Scientist: The binder covers a surface of Escherichia coli ribosomal small subunit pseudouridine synthase A that runs from an arginine-bearing helix, across a hydrophobic patch, to a stretch of loops and aromatic side chains.

The target sequence is: MRLDKFIAQQLGVSRAIAGREIRGNRVTVDGEIVRNAAFKLLPEHDVAYDGNPLAQQHGPRYFMLNKPQGYVCSTDDPDHPTVLYFLDEPVAWKLHAAGRLDIDTTGLVLMTDDGQWSHRITSPRHHCEKTYLVTLESPVADDTAEQFAKGVQLHNEKDLTKPAVLEVITPTQVRLTISEGRYHQVKRMFAAVGNHVVELHRERIGGITLDADLAPGEYRPLTEEEIASVV

The starting minibinder, of 76 residues, is: MSERLEEAFRRLIEHLPPFSILRRIAEDMLEEVKQGEASVEEIRELLQDVREKSPGEKSIEKAAEDLERVLEEESQ

Predicted complex (target, then binder):
């Protein structure tokens, strides 16, 4: 592979800008500066940019991101920025969300290029729990927890929702744990009992809890324990 | 001339994510602008990369458009 193509892919820039960076003495191969954009990379070459190693093969990678409002989890919406915006990682375009959040929903998103790991989280068969902090327009009715424990009927759905656990924090702030991921499920569940979700924030996916001190738009690698917790 | 271009460049940089590759590259190009060594063609390539990496980011789109406008006016 040509060095300029490799650098462009790694940095997420055009080949023209990659060429500029190569000519600017920012790229080393096996510890030596290479200024030739057409340099032929071999698999055994160690490439670095500004002294930071660039692996010729990536993965598996696992990140926790605190998604702010206004970003989409997929690249199929050309009108909105994606959560990839926050990831300053080599070959970031190979990362995908293991369990998407809507554009107006905030909180925990798991980013990975491990498709099998991701499938264990998103597959309905695995019943992966997710916990949300929910702000409601109206005070939560006394019987809402019982209704959600039994399941509610969503519009255009055949089956009731699976048992969900509701914890009341204040009259208008609740924590809801669900084990499935139907389209807009949390919002639709509260609508089914006559309420309206004003804010929605995901705190947990299975054994992985969003760090309290991870600011909106910040991310970190998952720990080995967190990665292994997905079964 | 170069003051307008420099200011438009600073506004773009302010909207790019901290520690991002494109922000660092933009900062290097700003130094070239200050030294009168800037390449119009390279600045255009940067703007294309910024737009491609930040679709739907209104603040970034606006800053990129403003920089492009100043660049075209001053390259005449």
């Amino acid at each position: 592979m040509r060095l300029d193509k490799f650098i462009a892919q790694q940095l997420g820039v055009s080949r023209a800008i990659a060429g500029r960076e190569i000519r600017g003495n920012r790229v080393t191969v096996d510890g030596e500066i290479v200024r030739n954009a057409a340099f032929k990379l071999l698999p055994e070459h160690d490439v670095a940019y500004d002294g930071n190693p660039l692996a010729q093969q990536h993965g598996p990678r696992y990140f926790m991101l605190n998604k702010p409002q206004g970003y989409v989890c997929s690249t199929d919406d050309p009108d909105h920025p994606t959560v990839l915006y926050f990831l300053d990682e080599p070959v970031a375009w190979k990362l995908h969300a293991a369990g998407r959040l809507d554009i107006d929903t905030t909180g925990l998103v798991l980013m990975t290029d491990d498709g099998q790991w991701s499938h264990r989280i998103t597959s309905p068969r695995h019943h992966c729990e997710k916990t949300y902090l929910v702000t409601l327009e109206s005070p939560v009715a006394d019987d809402t927890a019982e209704q959600f424990a039994k399941g509610v009927q969503l519009h255009n759905e055949k089956d009731l929702t699976k048992p969900a656990v509701l914890e009341v924090i204040t009259p208008t702030q609740v924590r809801l744990t669900i084990s499935e991921g139907r389209y807009h499920q949390v919002k639709r569940m509260f609508a089914a009992v006559g309420n309206h979700v004003v804010e929605l924030h995901r705190e947990r996916i299975g054994g992985i809890t969003l760090d309290a001190d991870l600011a909106p738009g910040e991310y970190r690698p998952l720990t080995e324990e967190e990665i292994a917790s997905v079964v | 001339m170069s003051e307008r271009l420099e200011e438009a460049f600073r506004r773009l940089i302010e909207h790019l994510p901290p520690f991002s590759i494109l922000r660092r590259i933009a900062e290097d190009m700003l130094e070239e602008v200050k030294q009168g060594e800037a390449s119009v063609e390279e600045i255009r390539e940067l703007l294309q990369d910024v737009r491609e990496k930040s679709p739907g980011e209104k603040s970034i789109e606006k800053a990129a458009e403003d920089l492009e406008r100043v660049l075209e006016e001053e390259s005449q």

How do they meet?

Colleague: All structures and outcomes here are computed predictions, and none is a measurement. On binder helix 2, I21 rests against target L11 and Y49, while R24 pairs with target E21 and D50. Binder D28, E32 and E42 meet the target's arginines, and D49 hydrogen-bonds to target S14.

Scientist: What happens with I21F, K53W and E57Q?

Colleague: The mutant ranks far lower than the start. Besides changing I21, it replaces K53, which bonds to the target's L11 backbone, and E57, which bonds to target Y71. It cannot be placed reliably, so the cause is unclear.

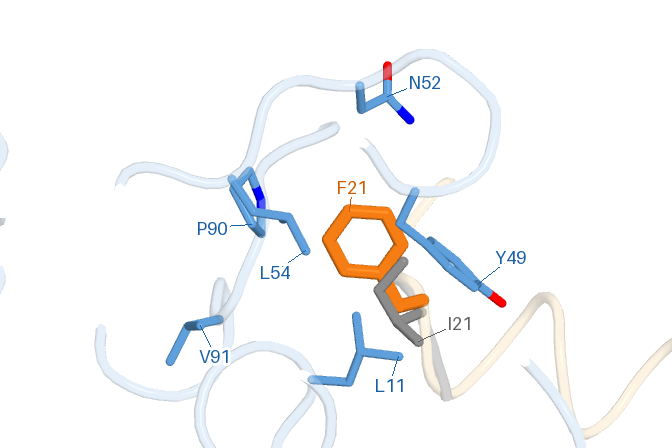
I21F near target L11 and Y49, with the old binder overlaid on the new pose, the old side chain gray, the new orange and target residues blue. Only one of the repeated predictions is pictured each time, with dashes for its possible hydrogen bonds; some don't hold up in repeat predictions, and the text doesn't count them.

Scientist: And I21F and E57Q with D28E?

Colleague: Predicted affinity again decreases sharply. D28E lengthens the acid that pairs with target R26, but there is no dependable pose to show what follows.

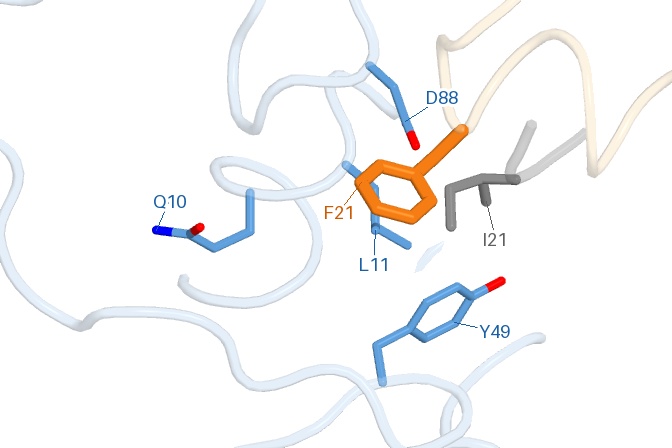
I21F with target Q10, L11, Y49 and D88.

Scientist: What about M29L, E45G and K53W?

Colleague: This is expected to be a weaker binder. Originally M29 lies against target R20, and E45 against target A16 and I17. Where their replacements sit is uncertain.

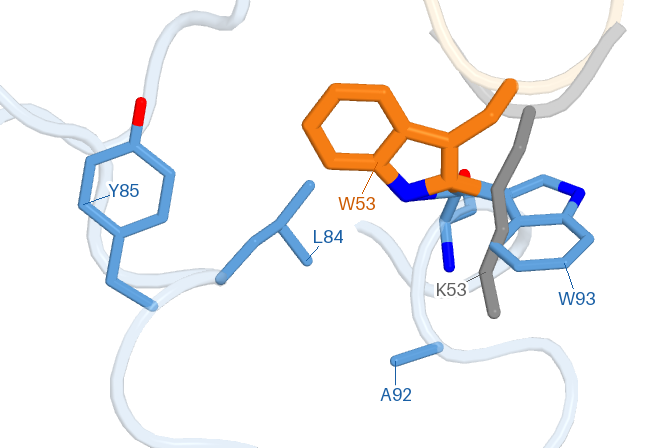
K53W near target Y85 and W93, with the old binder overlaid on the new pose.

Scientist: And K53W alone?

Colleague: It ranks lower. A bulky ring replaces the helix 3 lysine that reaches target L11, and the placement becomes unreliable. The starting design seems to accommodate it poorly.

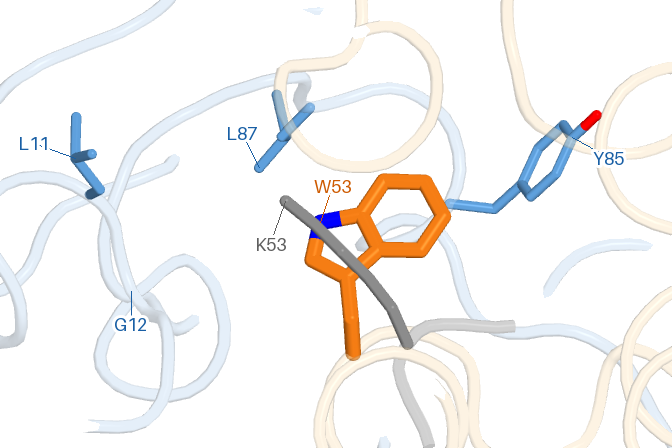
K53W with target L11, G12 and Y85.

Scientist: How do D28E, E45N and E57W fare?

Colleague: Predicted affinity decreases. E28 pairs with target R20 and R26, and W57 nestles among target T82, L84 and L95. However, the binder shifts, N45 only grazes target A16 and I17, and I25 leaves target I17. Burying the ring may cost contacts elsewhere.

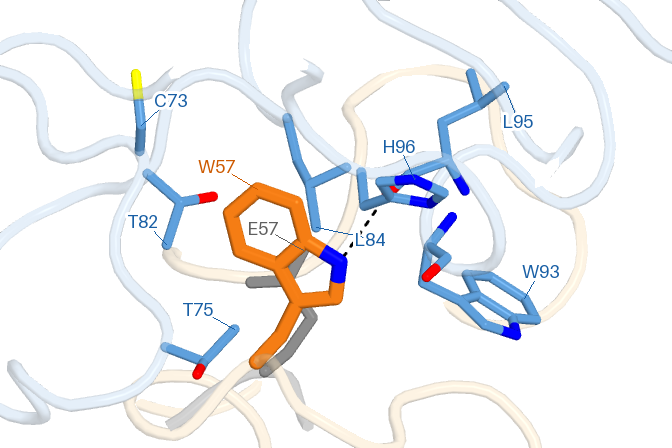
E57W near target T82, L84 and L95, with the old binder overlaid on the new pose.

Scientist: What of E45V, P55Q and G56H?

Colleague: The mutant ranks lower. V45 keeps target A16 and I17. In the binder's loop, H56 bonds to the target's P78 backbone where glycine hardly reached, while Q55 has no lasting partner. Helix 2 loses packing against target I17 and R26, which may outweigh the gain.

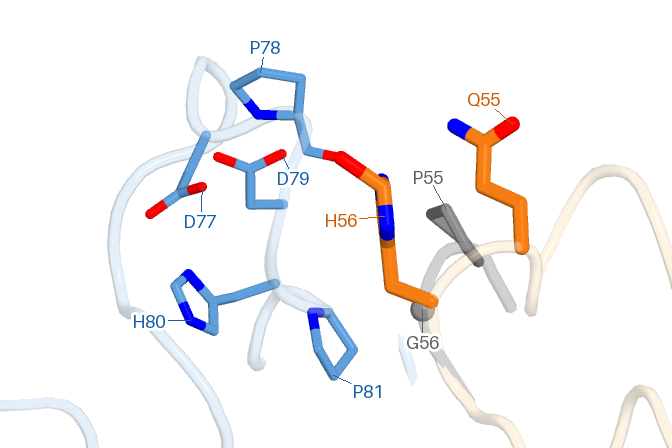
G56H and P55Q beside target P78, H80 and P81.

Scientist: And E52Q, K53W, S54Y and E57Q?

Colleague: Predicted affinity increases, making this the current lead. Q52 and W53 gain contact with target W93, and Y54 settles against target Y85, which serine only brushed. Q57 trades target Y71 for Y85 and the T82 backbone. Covering these aromatics plausibly helps, though no single substitution can take the credit.

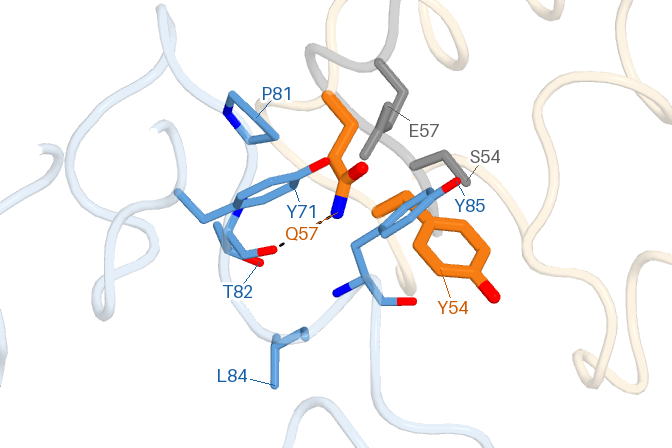
E57Q and S54Y with target P81, T82 and Y85.

Scientist: What if W53K restores the lysine?

Colleague: The rank is about the same, and W53 stays. Lysine gives up target G12 and W93 and just skims L11, so the tryptophan seems unnecessary for the preceding gain.

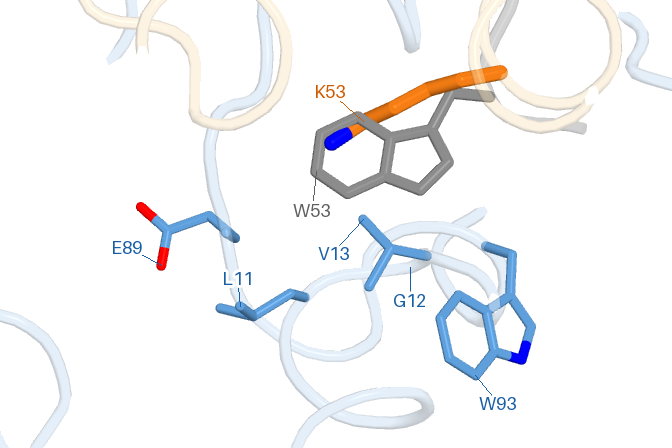
W53K with target L11, G12 and W93.

Scientist: How about F19G, I21M, G56N and Q57W?

Colleague: Predicted affinity is essentially unchanged, so none is kept. M21 retains target L11 and Y49, and N56 adds bonds to the target's T75 and D77 backbones. Possibly offsetting that, W57 loses the bond to target T82 and G19 nearly lets go of target D88.

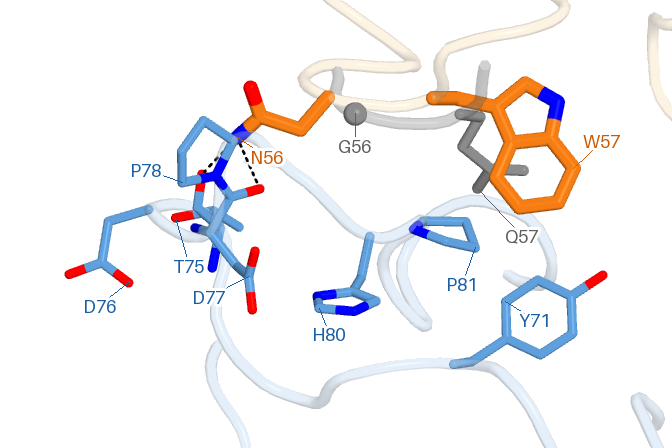
G56N and Q57W with target Y71, T75, D77 and P81.

Scientist: And P17H, E42Y and Q57W?

Colleague: That mutant ranks lower. H17 adds bonds to the target's Y85 and F86 backbones, but Y42 replaces salt bridges to target R20 and R23 with packing and a hydrogen bond, and W57 loses target T82. Removing the acid may be costly.

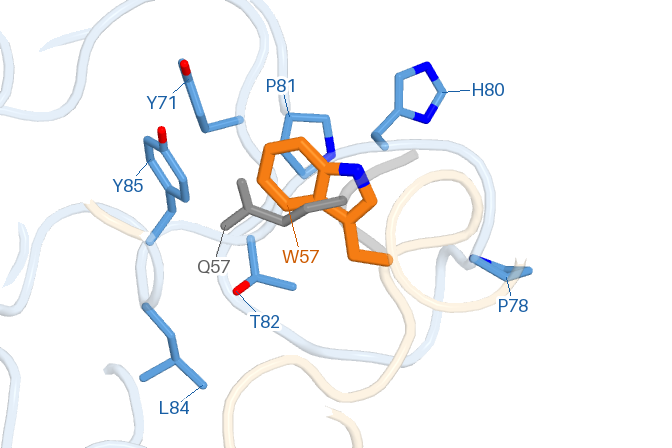
Q57W with target P81, T82 and Y85.

Scientist: What do R24A, E27Y, W53A and Q57H do?

Colleague: Predicted affinity decreases. A24 cannot reach target E21 or Y49, A53 loses target G12 and W93, and Y27 finds no partner. The bond from H57 to target Y71 apparently fails to compensate.

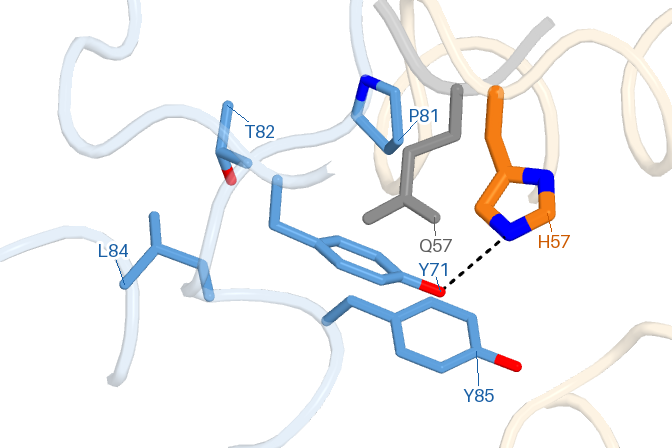
Q57H with target Y71, P81 and Y85.

Scientist: And R24A with Q52A and K58R?

Colleague: It ranks far lower. R58 preserves the salt bridge to target D79, but the alanines abandon target E21, Y49 and W93. Both mutants carrying R24A fall, which suggests the arginine matters, although neither isolates it.

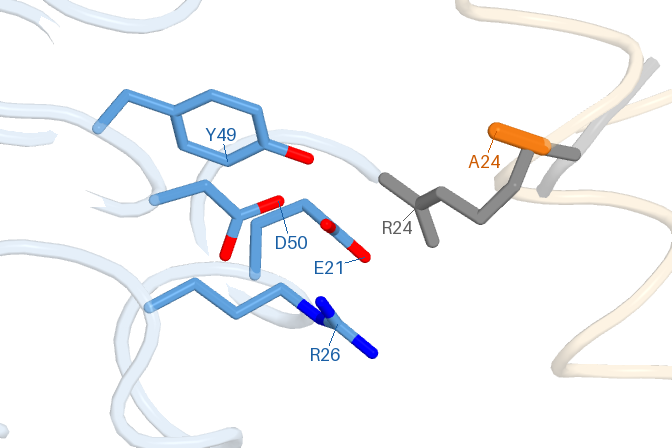
R24A with target E21, R26 and Y49.

Scientist: What does D28E do alone?

Colleague: Predicted affinity increases slightly, and it joins the current lead. The longer acid keeps target R26 and also reaches R20, a likely benefit even though the target's similarly charged E21 remains close.

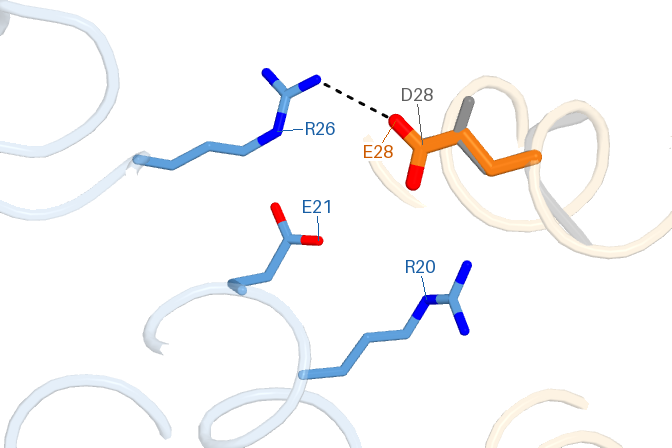
D28E near target R20, E21 and R26, with the old binder overlaid on the new pose.

Scientist: What about E28R, D49E and W53Q?

Colleague: This is expected to be a much weaker binder, with no trustworthy pose. Arginine at 28 would presumably repel target R20 and R26, but the residues bonding to target S14 and G12 change too.

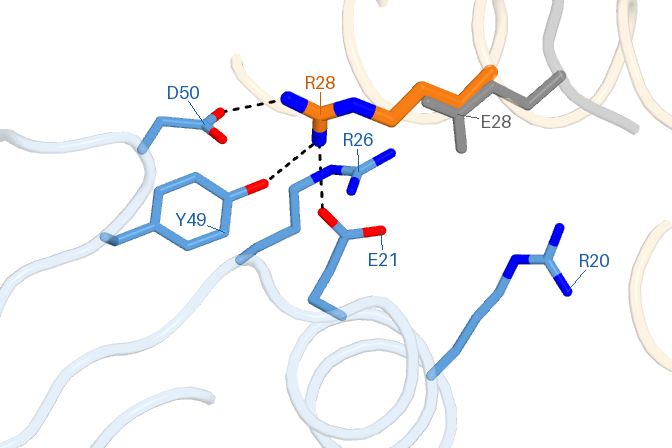
E28R with target R20, E21 and R26.

Scientist: And I25S, E28Q and D49L?

Colleague: Predicted affinity decreases greatly. Neutral Q28 touches target R20 without the salt bridges, and the smaller S25 contacts target I17 instead of E21. L49 keeps target V13, but its side chain cannot hydrogen-bond to target S14. The lost polar pairings are a plausible cause.

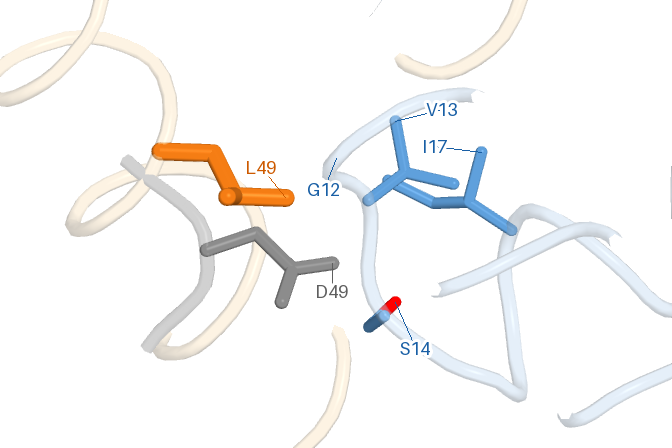
D49L with target V13, S14 and I17.

Scientist: How do I21F, Q35R and E45G fare?

Colleague: The mutant ranks far higher and becomes the current lead. Where I21 touched target L11, F21 spans target L11, V13 and Y49, and its backbone bonds to target D88. G45 sheds side-chain packing but bonds to target S14 through its backbone, while R35 has no steady partner. Fuller hydrophobic packing may help, but I21F and E45G also appear in earlier mutants that rank lower, so context seems to matter.

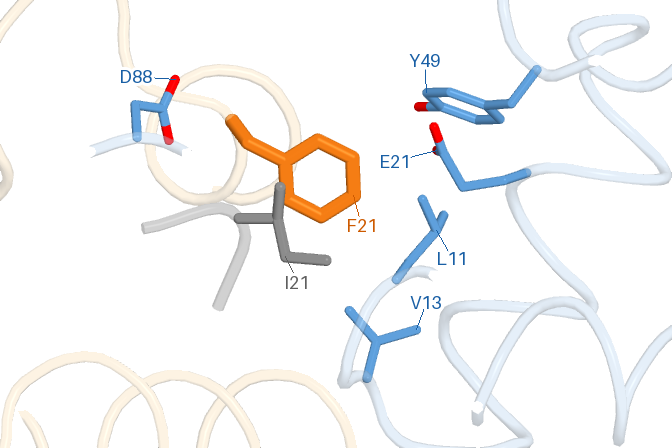
I21F with target L11, V13, Y49 and D88.

Scientist: What about F21L, W53R and Q57N?

Colleague: It is expected to be a weaker binder. L21 misses target V13, R53 exchanges target W93 for a salt bridge with target D88, and the shorter N57 loses target T82. Reduced packing may be responsible.

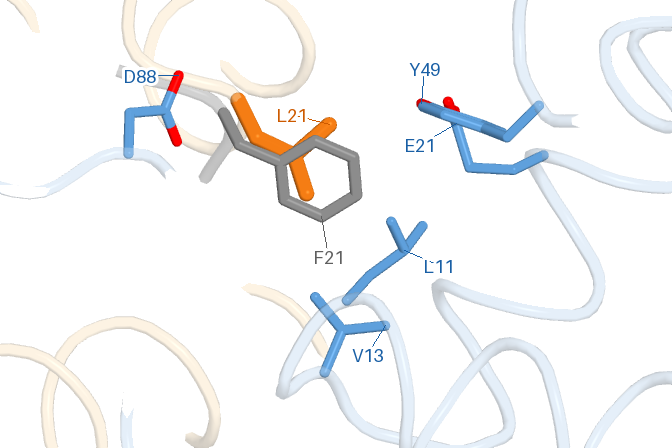
F21L with target L11, V13 and Y49.

Scientist: And E28D, W53V, Y54A and Q57E?

Colleague: Predicted affinity decreases steeply. V53 still touches target W93, but D28 loses the salt bridges, A54 leaves target Y85, and E57 only skirts the target loop around T82. Loosening both ends of the interface probably adds up.

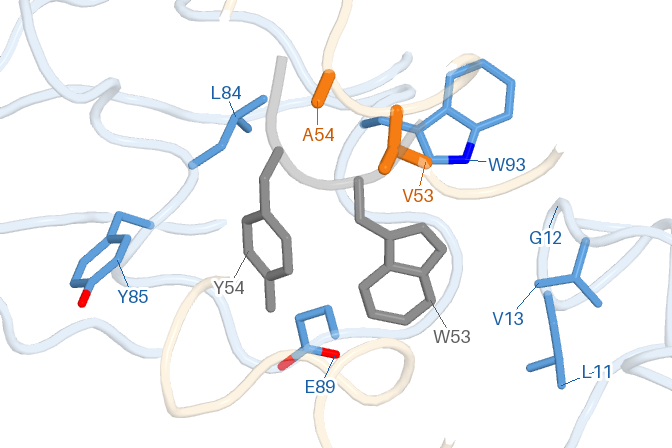
W53V and Y54A with target V13, Y85 and W93.

Scientist: What does K58V do?

Colleague: It ranks about level and is not kept. In this background, neither side chain on helix 4 holds a lasting contact with the target.

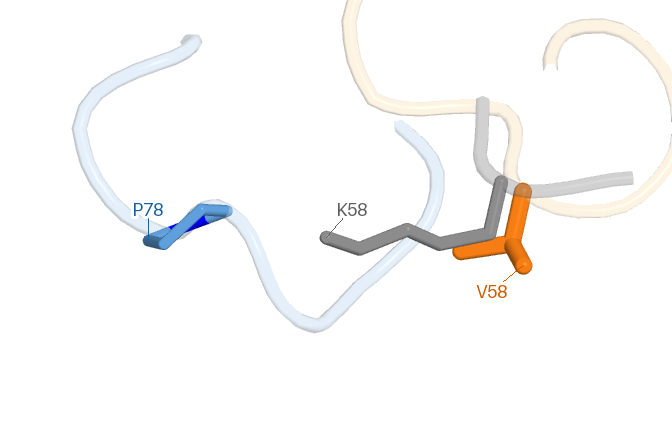
K58V with target P78.

Scientist: Which design is best overall?

Colleague: The current lead, carrying I21F, D28E, Q35R, E45G, E52Q, K53W, S54Y and E57Q. It is expected to be a much stronger binder than the start, and its interface is modelled with confidence.

Its sequence is: MSERLEEAFRRLIEHLPPFSFLRRIAEEMLEEVKRGEASVEEIRGLLQDVRQWYPGQKSIEKAAEDLERVLEEESQ

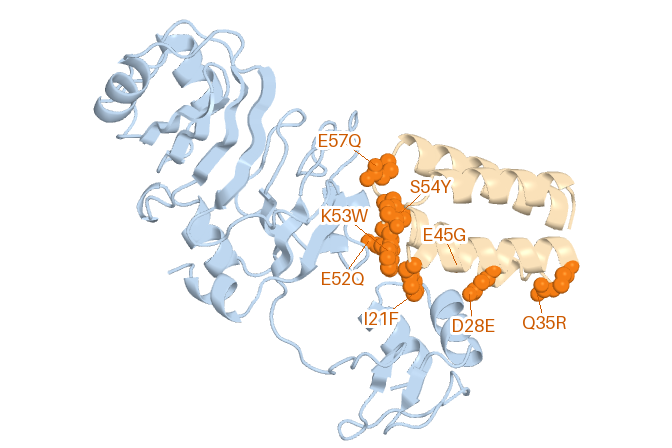
The final complex, with the target pale blue, the binder pale orange and side chains that differ from the start as orange spheres.

Scientist: So what does this target want from a binder?

Colleague: The predictions favor a large hydrophobic side chain at binder position 21 over target L11, V13 and Y49, here phenylalanine accompanied by G45. Around it they favor matched charges: arginine at 24 for target E21, and acids at 28 and 42 for the target's arginines, with glutamate slightly ahead of aspartate at 28. Aspartate at 49 suits target S14. At the other end, binder Y54 and Q57 cover target Y85, and Q52 meets target W93, while position 53 accepts tryptophan or lysine once those neighbors are present.

The predictions disfavor removing or reversing those charges, trimming contact residues to alanine, and gaining loop contacts at the expense of helix 2. Most of these preferences come from grouped substitutions, so they are best supported in combination.